A histidine in a loop of this peptidyl-prolyl cis-trans isomerase sits between two surfaces: a hollow lined with phenylalanines and leucines, and a strand with an edge open to backbone pairing. A 64-residue minibinder reaches across both. All structures and outcomes here come from computation, and no statement about binding rests on an experiment.

Target sequence: MSDKRIGQDSQVTLHFSLKLPGGELVDSTAGKPPASFRVGDGSLLPGFEQSLFGLKAGDRRSFEIEPERGFGPGNPQNIQHMPRSSFSEMKPEPGLMVIFQDAAGGELPGVVKSVSDTNVEIDFNHPLAGKVVTFEVEILEVQ

Starting design: RRIKRLKLSGEEIEEILESNDPQTREYLRIFSSYQRALRERRRRGESLEGETIKARPVYAAYFL

Co-folded model of the target and the binder:
């Protein structure tokens, strides 16, 4: 088993779990193949990647990632107003996730924040914006 | 997970993108590109099993 520690340009293989406050599992490699990536290749947000520096194969760690290091604090600008008439084909409800699609195959996700007779507010922020997340890792290999 | 799909014109989609701040625009473009890649792989009958973290972008927690 290698003693190499994660640093710049390391090739890393790991299992991870991402949890919300309160322990709800958002994503995990448990029961699936582990993830593999090279440090700096864009696979992880910097705050998650930087948490791994210095770890080696066999290490297990849990990190609390504050919004500033993770998915950001969120931005009120990204809550957009759409006419209620745009939703004639489906009933918008607070909490509903809507995937907006065009003919070219583009898909944009947003979450209904509020609904009135004339207006629907859609939140386009990342769903984890503003949240502390728990990032749990098990390092399998460092090259 | 309550998800619905709504069709918009390409112009409407672009307006939504441009109305977000730059970081969120980038996130939304990554999401769209990743979803397009997943749909193409499924159409070709390719398994997504065994995909590394590269096939699940830095927003992996976003997948429902």
């Amino acid at each position: 088993m290698s003693d190499k520690r994660i640093g710049q340009d390391s090739q890393v293989t790991l299992h991870f779990s991402l949890k919300l406050p309160g322990g709800e599992l958002v994503d995990s490699t448990a029961g699936k193949p582990p993830a593999s990536f090279r440090v700096g290749d864009g696979s992880l947000l910097p705050g998650f990647e930087q948490s791994l520096f210095g770890l080696k194969a066999g290490d297990r760690r849990s990190f609390e990632i504050e919004p500033e290091r993770g998915f950001g604090p969120g931005n009120p600008q990204n809550i957009q107003h759409m006419p209620r008439s745009s939703f004639s084909e489906m009933k918008p409800e607070p909490g509903l996730m809507v995937i907006f699609q065009d003919a070219a195959g583009g898909e944009l996700p947003g979450v209904v924040k509020s609904v009135s007779d004339t207006n629907v507010e859609i939140d386009f922020n990342h769903p984890l914006a503003g949240k502390v997340v728990t990032f749990e890792v098990e390092i399998l290999e460092v090259q | 997970r309550r998800i619905k799909r709504l069709k918009l014109s390409g112009e409407e989609i672009e307006e939504i993108l441009e109305s977000n701040d730059p970081q969120t625009r980038e996130y939304l473009r990554i999401f769209s590109s990743y979803q397009r890649a997943l749909r193409e792989r499924r159409r070709r009958g390719e398994s997504l099993e065994g995909e590394t973290i590269k096939a699940r972008p830095v927003y992996a927690a976003y997948f429902l």

The binder's strand pairs with the target's Met97, Ile99 and Gln101. Its first helix covers the target's Phe100 and Leu108, and its second crosses Glu107 and Pro109. Its third runs along the hollow, near the target's Phe37 and Leu44, to that histidine, His126. Mutations always refer to the binder, and each variant is built on the best design so far and compared with it.

## Variant 1

Leu6Met + Leu28Ala is superior to the starting design by the score. In the binder's strand, Met6 keeps the backbone pairing and the packing against the target's Phe87 and Phe100, and also reaches Ser86. In the second helix, Ala28 gives up leucine's contact with the target's Pro109. A flexible methionine may fit its hydrophobic patch better, but neither mutation is tested alone. Both are carried forward.

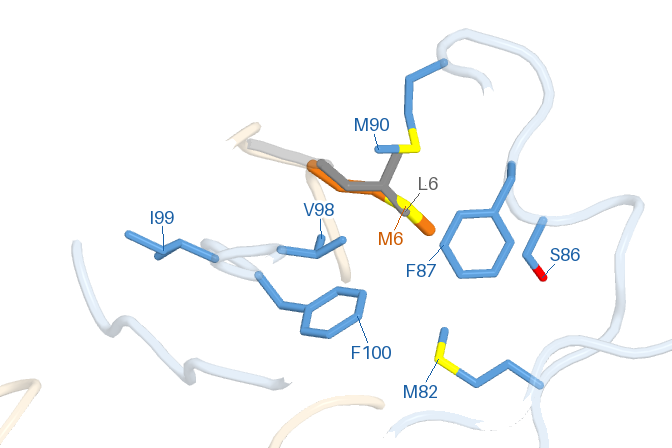
Leu6Met near the target's Ser86, Phe87 and Phe100, with the old side chain gray, the new one orange and target residues blue. The close-ups each come from a single predicted structure, whose polar contacts are dashed; the text counts only contacts that most of the models share.

## Variant 2

With Asn20Leu + Gln35Arg + Pro57Met, the modelled interface improves. Pro57, in the third helix, touches only the target's Phe16, whereas methionine extends to Leu18, Phe48 and Phe135 in the hollow. Arg35, in the second helix, turns a hydrogen bond with the target's Glu107 into a salt bridge. The binder's new loop residue Leu20 trades a hydrogen bond to the target's Gln80 for packing on Phe124. Better burial and charge pairing could both contribute, and all three mutations are kept.

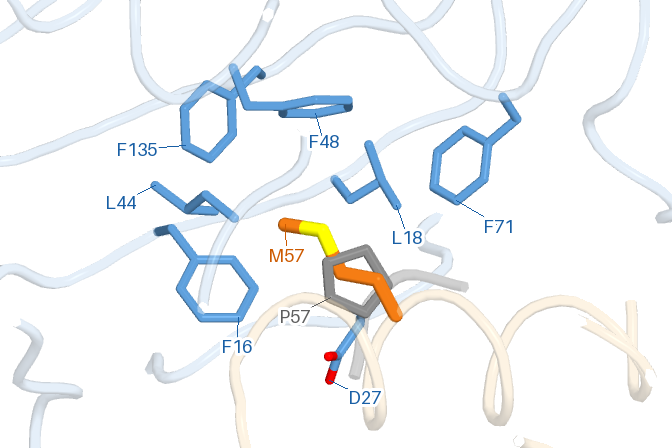
Pro57Met among the target's Phe16, Leu18, Phe48 and Phe135.

## Variant 3

Lys4Ala + Gly10Ala leaves the score about level. Ala4 loses the target's Met90 but retains Leu96 and the strand pairing, which suggests that the backbone matters most here. Ala10 adds a methyl group against the target's Asp102. Neither is adopted.

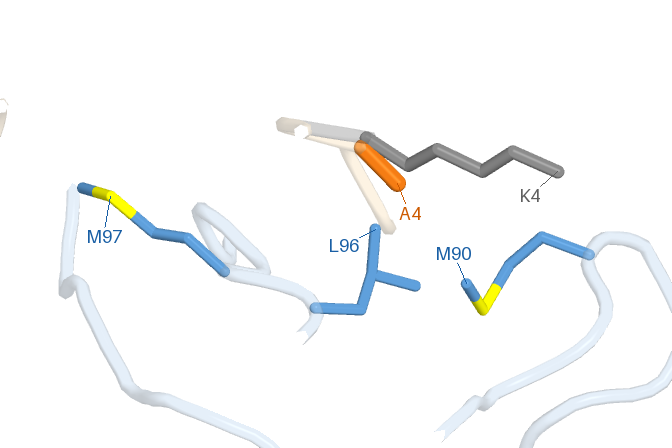
Lys4Ala beside the target's Met90, Leu96 and Met97.

## Variant 4

Tyr27Phe + Lys54Ala + Tyr62Trp makes no appreciable difference and is set aside. Without a hydroxyl, Phe27 still meets the target's Phe71 and His126. Ala54 keeps its backbone bond to the target's Ser43 and adds Leu44. Trp62, in the third helix, extends tyrosine's coverage of the target's Pro109, His126 and Pro127 to Met97, Gly110 and Asn125. The binder's Phe31 loses packing, which may offset these gains.

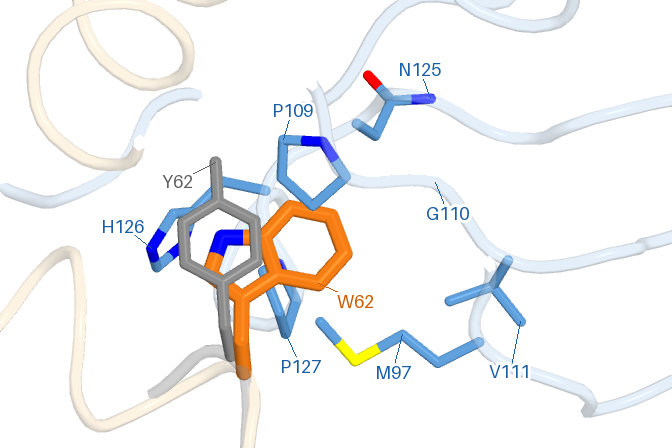
Tyr62Trp with the target's Met97, Pro109, His126 and Pro127.

## Variant 5

For Tyr62Trp + Leu64Arg, the result is a tie, and the best design so far stands. The larger ring again reaches the target's Met97 and Gly110. At the binder's C-terminus, arginine stays on the target's Leu20 and exchanges Val26 for Glu24, without forming a salt bridge.

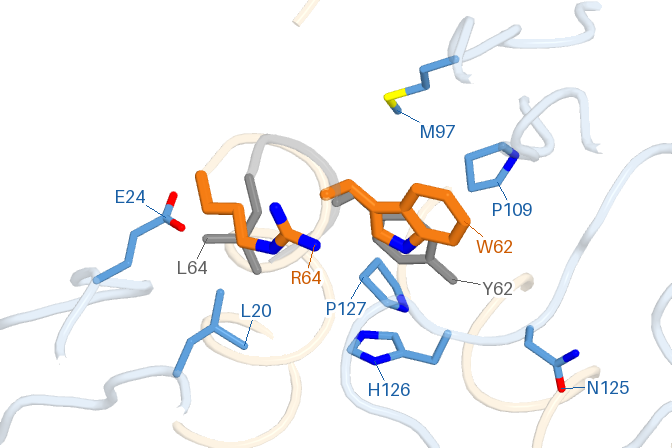
Tyr62Trp + Leu64Arg near the target's Leu20, Glu24, Met97 and His126.

## Variant 6

Lys4Met + Ser19Asn + Val58Trp is far inferior by the score and is rejected. Met4 preserves lysine's contacts, while Asn19, ending the first helix, loses serine's hydrogen bond to the target's Gln80. In the third helix, Trp58 retains the target's Phe71 and adds packing on His126, but the binder's Tyr27 loses Phe71. Crowding by the bulky indole is a plausible cause, though it is not isolated.

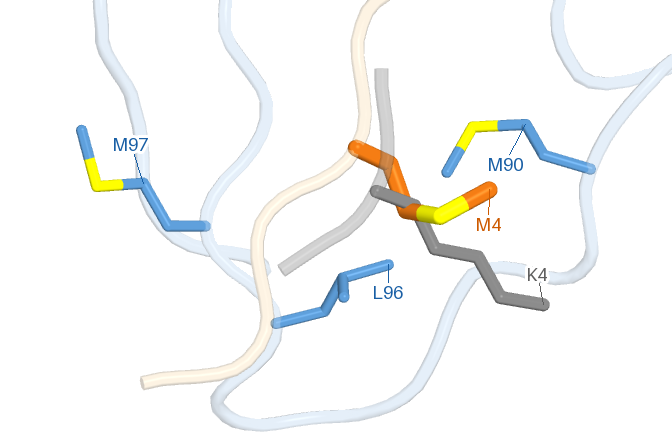
Lys4Met beside the target's Met90, Leu96 and Met97.

## Variant 7

The modelled interface holds steady with Tyr27Phe + Thr52Pro, and neither is retained. Phe27 adds the target's Leu45 to Phe71 and His126, so the ring seems more useful than the hydroxyl. In the loop before the third helix, proline rests on the target's Ser43 as threonine does.

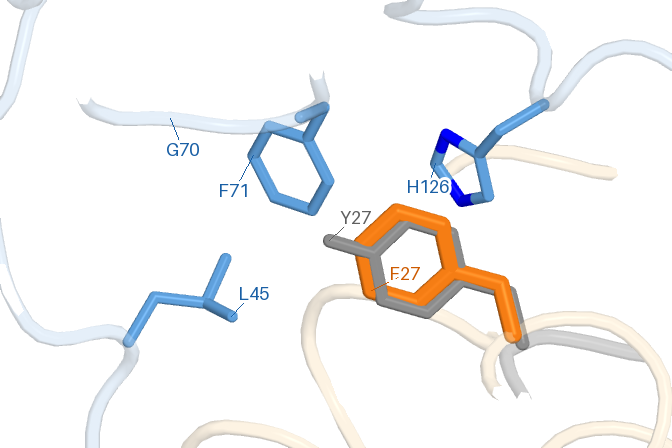
Tyr27Phe with the target's Leu45, Phe71 and His126.

## Variant 8

Gly10Ala + Ser19Gly + Tyr62Trp scores much like the best design so far, which stays. Ala10 meets the target's Asp102 and Trp62 again spreads out. Gly19 bonds to the target's Gln77 and Gln80 through its backbone, apparently making up for the missing serine hydroxyl.

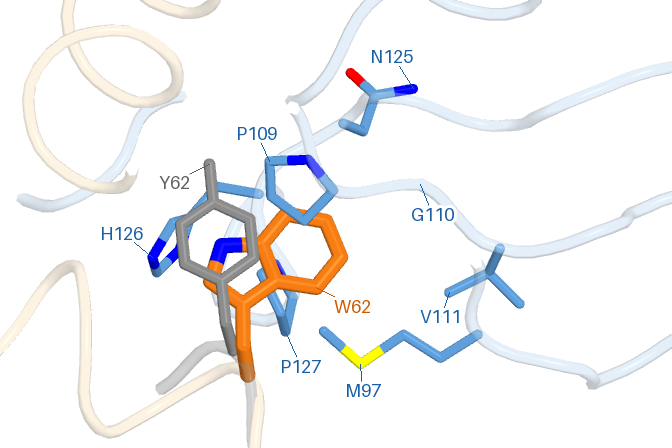
Tyr62Trp near the target's Pro109, Gly110, Asn125 and His126.

## Variant 9

Lys4Ala + Lys7Arg + Ser19Gly is neither superior nor inferior, and is dropped. Where Lys7 only grazes the target's Gln101, arginine forms a salt bridge with Glu89. Ala4 loses the target's Met90, and Gly19 loses the bond to Gln80. That bond therefore looks dispensable, and its loss is unlikely to explain variant 6 alone.

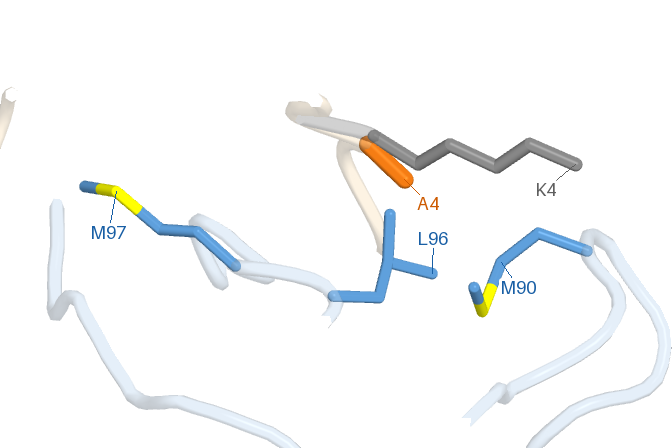
Lys4Ala next to the target's Met90 and Leu96.

## Variant 10

Combining Lys4Ala + Lys54Ala + Tyr62Trp produces no real change, so nothing is carried forward. Both alanines preserve the backbone bonds of the lysines they replace, suggesting that neither charge is needed. Trp62 covers more surface, while the binder's Met57 loses the target's Phe48.

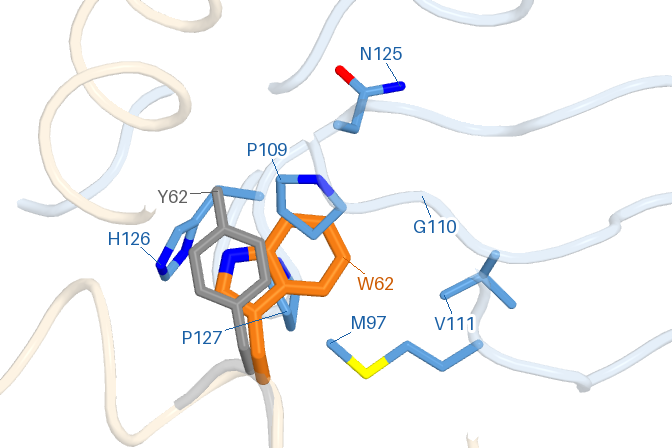
Tyr62Trp against the target's Met97, Pro109 and Pro127.

## Variant 11

Arg2Met + Lys7Arg + Ile13Leu comes out even and is not kept. Near the N-terminus, Met2 exchanges a salt bridge with the target's Glu93 for packing on Leu96. Arg7 misses the target's Glu89 this time, so that pairing looks unreliable. In the first helix, Leu13 loses the target's Phe100 but holds Gln101, Asp102 and Leu108.

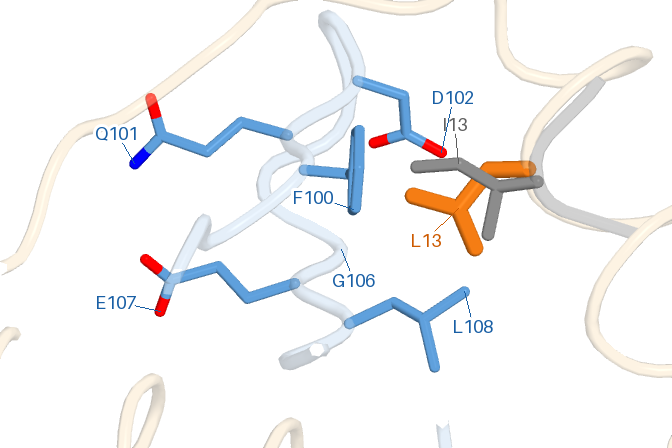
Ile13Leu near the target's Phe100, Gln101, Asp102 and Leu108.

## Variant 12

Under Tyr27Phe + Tyr62Trp, the modelled interface is essentially unchanged, and both tyrosines stay. The new rings gain the target's Leu45, Met97 and Gly110, while the binder's Val58 loses Phe71 and its Phe31 loses Glu107. Packing seems to be redistributed with no net benefit.

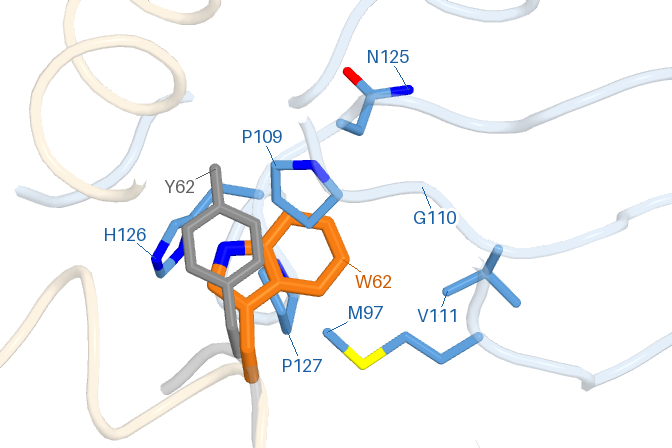
Tyr62Trp beside the target's Met97, Gly110 and His126.

## Variant 13

Lys4Ala + Ser19Gly + Arg42Glu ties with the best design so far and does not replace it. The smaller residues again give up the target's Met90 and Gln80 while keeping their backbone bonds. Position 42, in the second helix, has no lasting target contact with either charge, which probably explains why the reversal is tolerated.

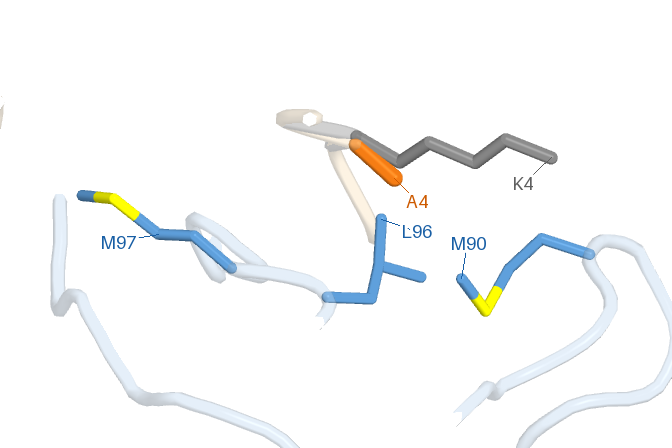
Lys4Ala with the target's Met90, Leu96 and Met97.

## Variant 14

The score hardly moves for Lys54Ala + Leu64Arg, which is set aside. Ala54 adds the target's Leu44 to its Leu45 and Ser43 contacts. Arg64 keeps the target's Leu20 but lets go of Val26, so the terminal leucine appears to contribute little.

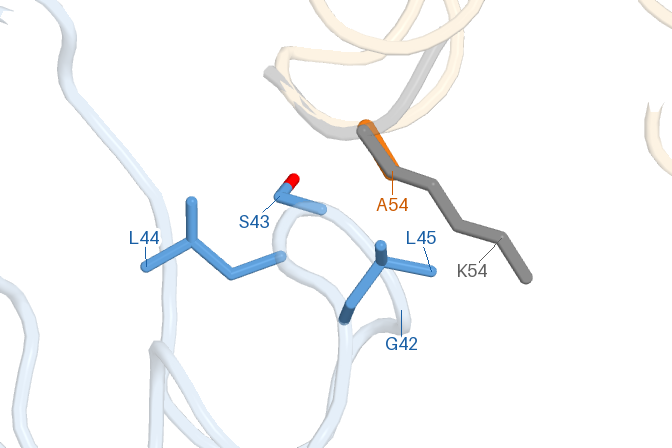
Lys54Ala along the target's Ser43, Leu44 and Leu45.

## Variant 15

Lys7Arg + Arg36Lys is equivalent by the score and is not adopted. Both swaps conserve charge at the fringe of the interface. Arg7 only brushes the target's Gln101, and Lys36, in the second helix, settles against Gly105, which arginine scarcely reaches.

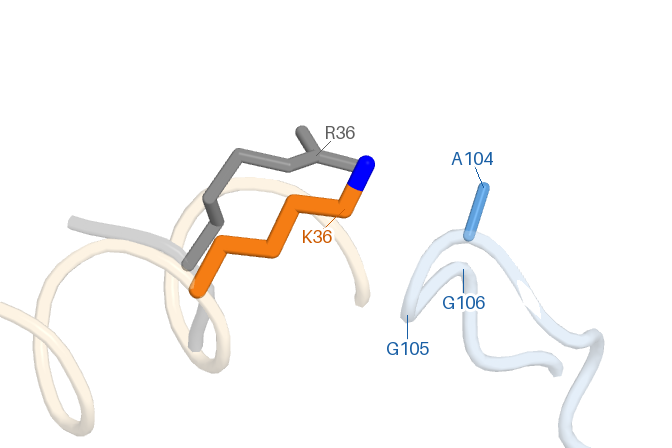
Arg36Lys near the target's Ala104, Gly105 and Gly106.

## Variant 16

With Leu8Tyr + Arg36Tyr + Arg56Tyr, the modelled interface deteriorates, and all three are discarded. Tyr8, just past the strand, keeps leucine's contacts with the target's Met82, Phe100 and Gln101, while Tyr36 finds no stable partner. In the third helix, Arg56 forms a salt bridge with the target's Asp27, bonds to the Ser28 backbone and lies against Phe16; tyrosine merely packs on Asp27. The binder's nearby Ile53 also loses its backbone bond to the target's Ser43. Removing this polar anchor is the likeliest cause, though the other mutations may contribute.

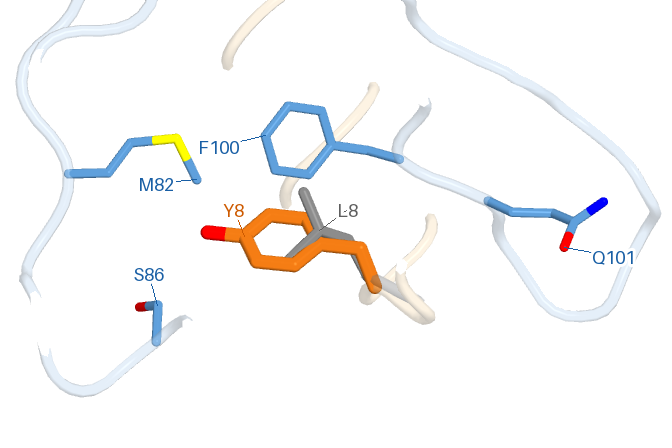
Lys7's neighbour mutation Leu8Tyr beside the target's Met82, Phe100 and Gln101.

## Variant 17

Lys7His + Phe63Lys brings neither gain nor loss and is left behind. His7 hydrogen-bonds to the target's Glu89. Near the C-terminus, Lys63 replaces a glancing contact with the target's Met97 by a salt bridge to Glu24. Such peripheral pairs may be worth little because water competes for them.

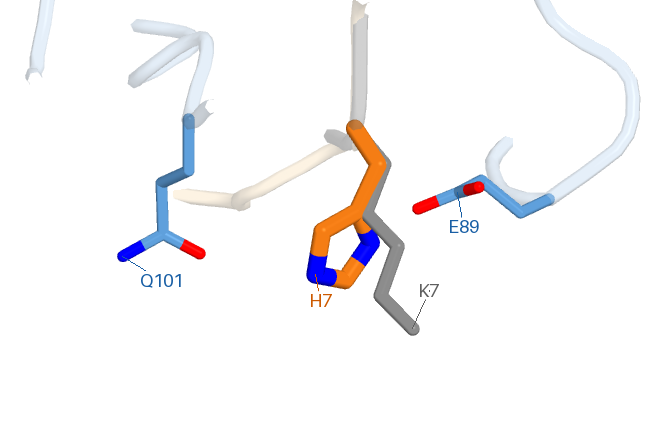
Lys7His near the target's Glu89 and Gln101.

## Variant 18

Met57Ile + Leu64Ala is on a par with the best design so far, which is retained. Ile57 keeps the target's Phe16, Leu18 and Phe48 and exchanges Phe135 for Phe71, so the hollow seems to accept more than one aliphatic shape. Ala64 loses the target's Leu20 but still touches Val26.

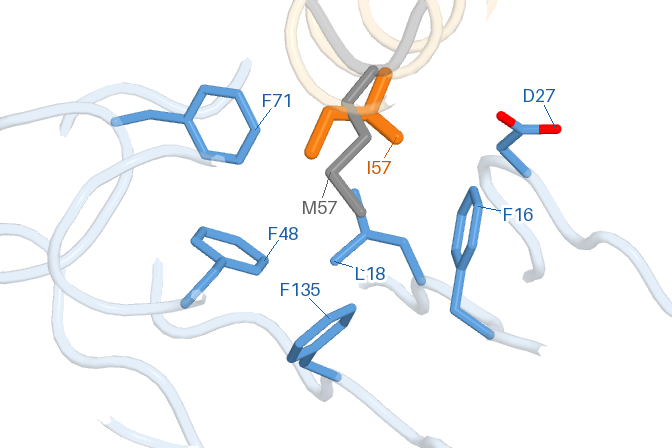
Met57Ile among the target's Phe16, Leu18, Phe48, Phe71 and Phe135.

## Variant 19

Arg2Lys + Asp21Glu + Val58Phe is inferior by the score and is rejected. Lys2 loses the salt bridge to the target's Glu93, a loss tolerated in variant 11. In the loop after the first helix, the longer Glu21 keeps its bonds to the target's Asn78 but loses the one to Asn75. Phe58 adds the target's Leu45 and His126 to its packing, while the binder's Tyr27 loses His126. As in variant 6, an aromatic at 58 may be displacing Tyr27, although Glu21 could share the blame.

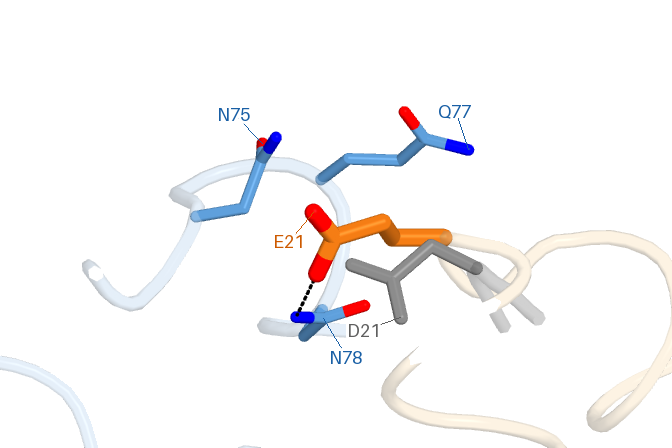
Asp21Glu with the target's Asn75, Gln77 and Asn78.

## What the predictions favor

The best design overall is variant 2, carrying Leu6Met + Asn20Leu + Leu28Ala + Gln35Arg + Pro57Met. It is far superior to the start by the score, and its interface is predicted with confidence.

Final design: RRIKRMKLSGEEIEEILESLDPQTREYARIFSSYRRALRERRRRGESLEGETIKARMVYAAYFL

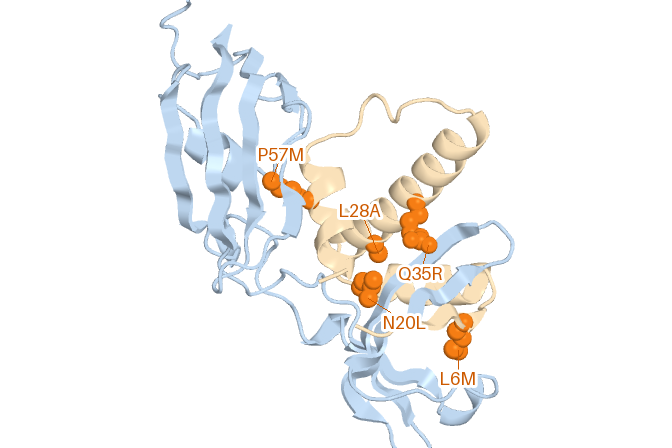
The final complex, with the target pale blue, the binder pale orange and the side chains that differ from the start as orange spheres.

The predictions favor a binder strand paired with the target's Met97, Ile99 and Gln101, with hydrophobic side chains at binder positions 6, 8 and 13 around the target's Phe100. They favor methionine or isoleucine at 57, alongside Ile53, in the hollow by the target's Phe16. Aromatic rings at binder positions 27 and 62 flank the target's His126, and leucine at 20 suits its Phe124.

The preferred polar partners are the binder's Arg35 for the target's Glu107, Arg56 for Asp27, and Asp21 for Asn75 and Asn78. These assignments are inferences, since every variant changes several residues.

Enlarging Tyr62 or varying the fringe at binder positions 7, 63 and 64 brings no computed advantage. The changes to avoid, each seen only in inferior combinations, are chiefly a large aromatic in place of Val58 and tyrosine in place of Arg56.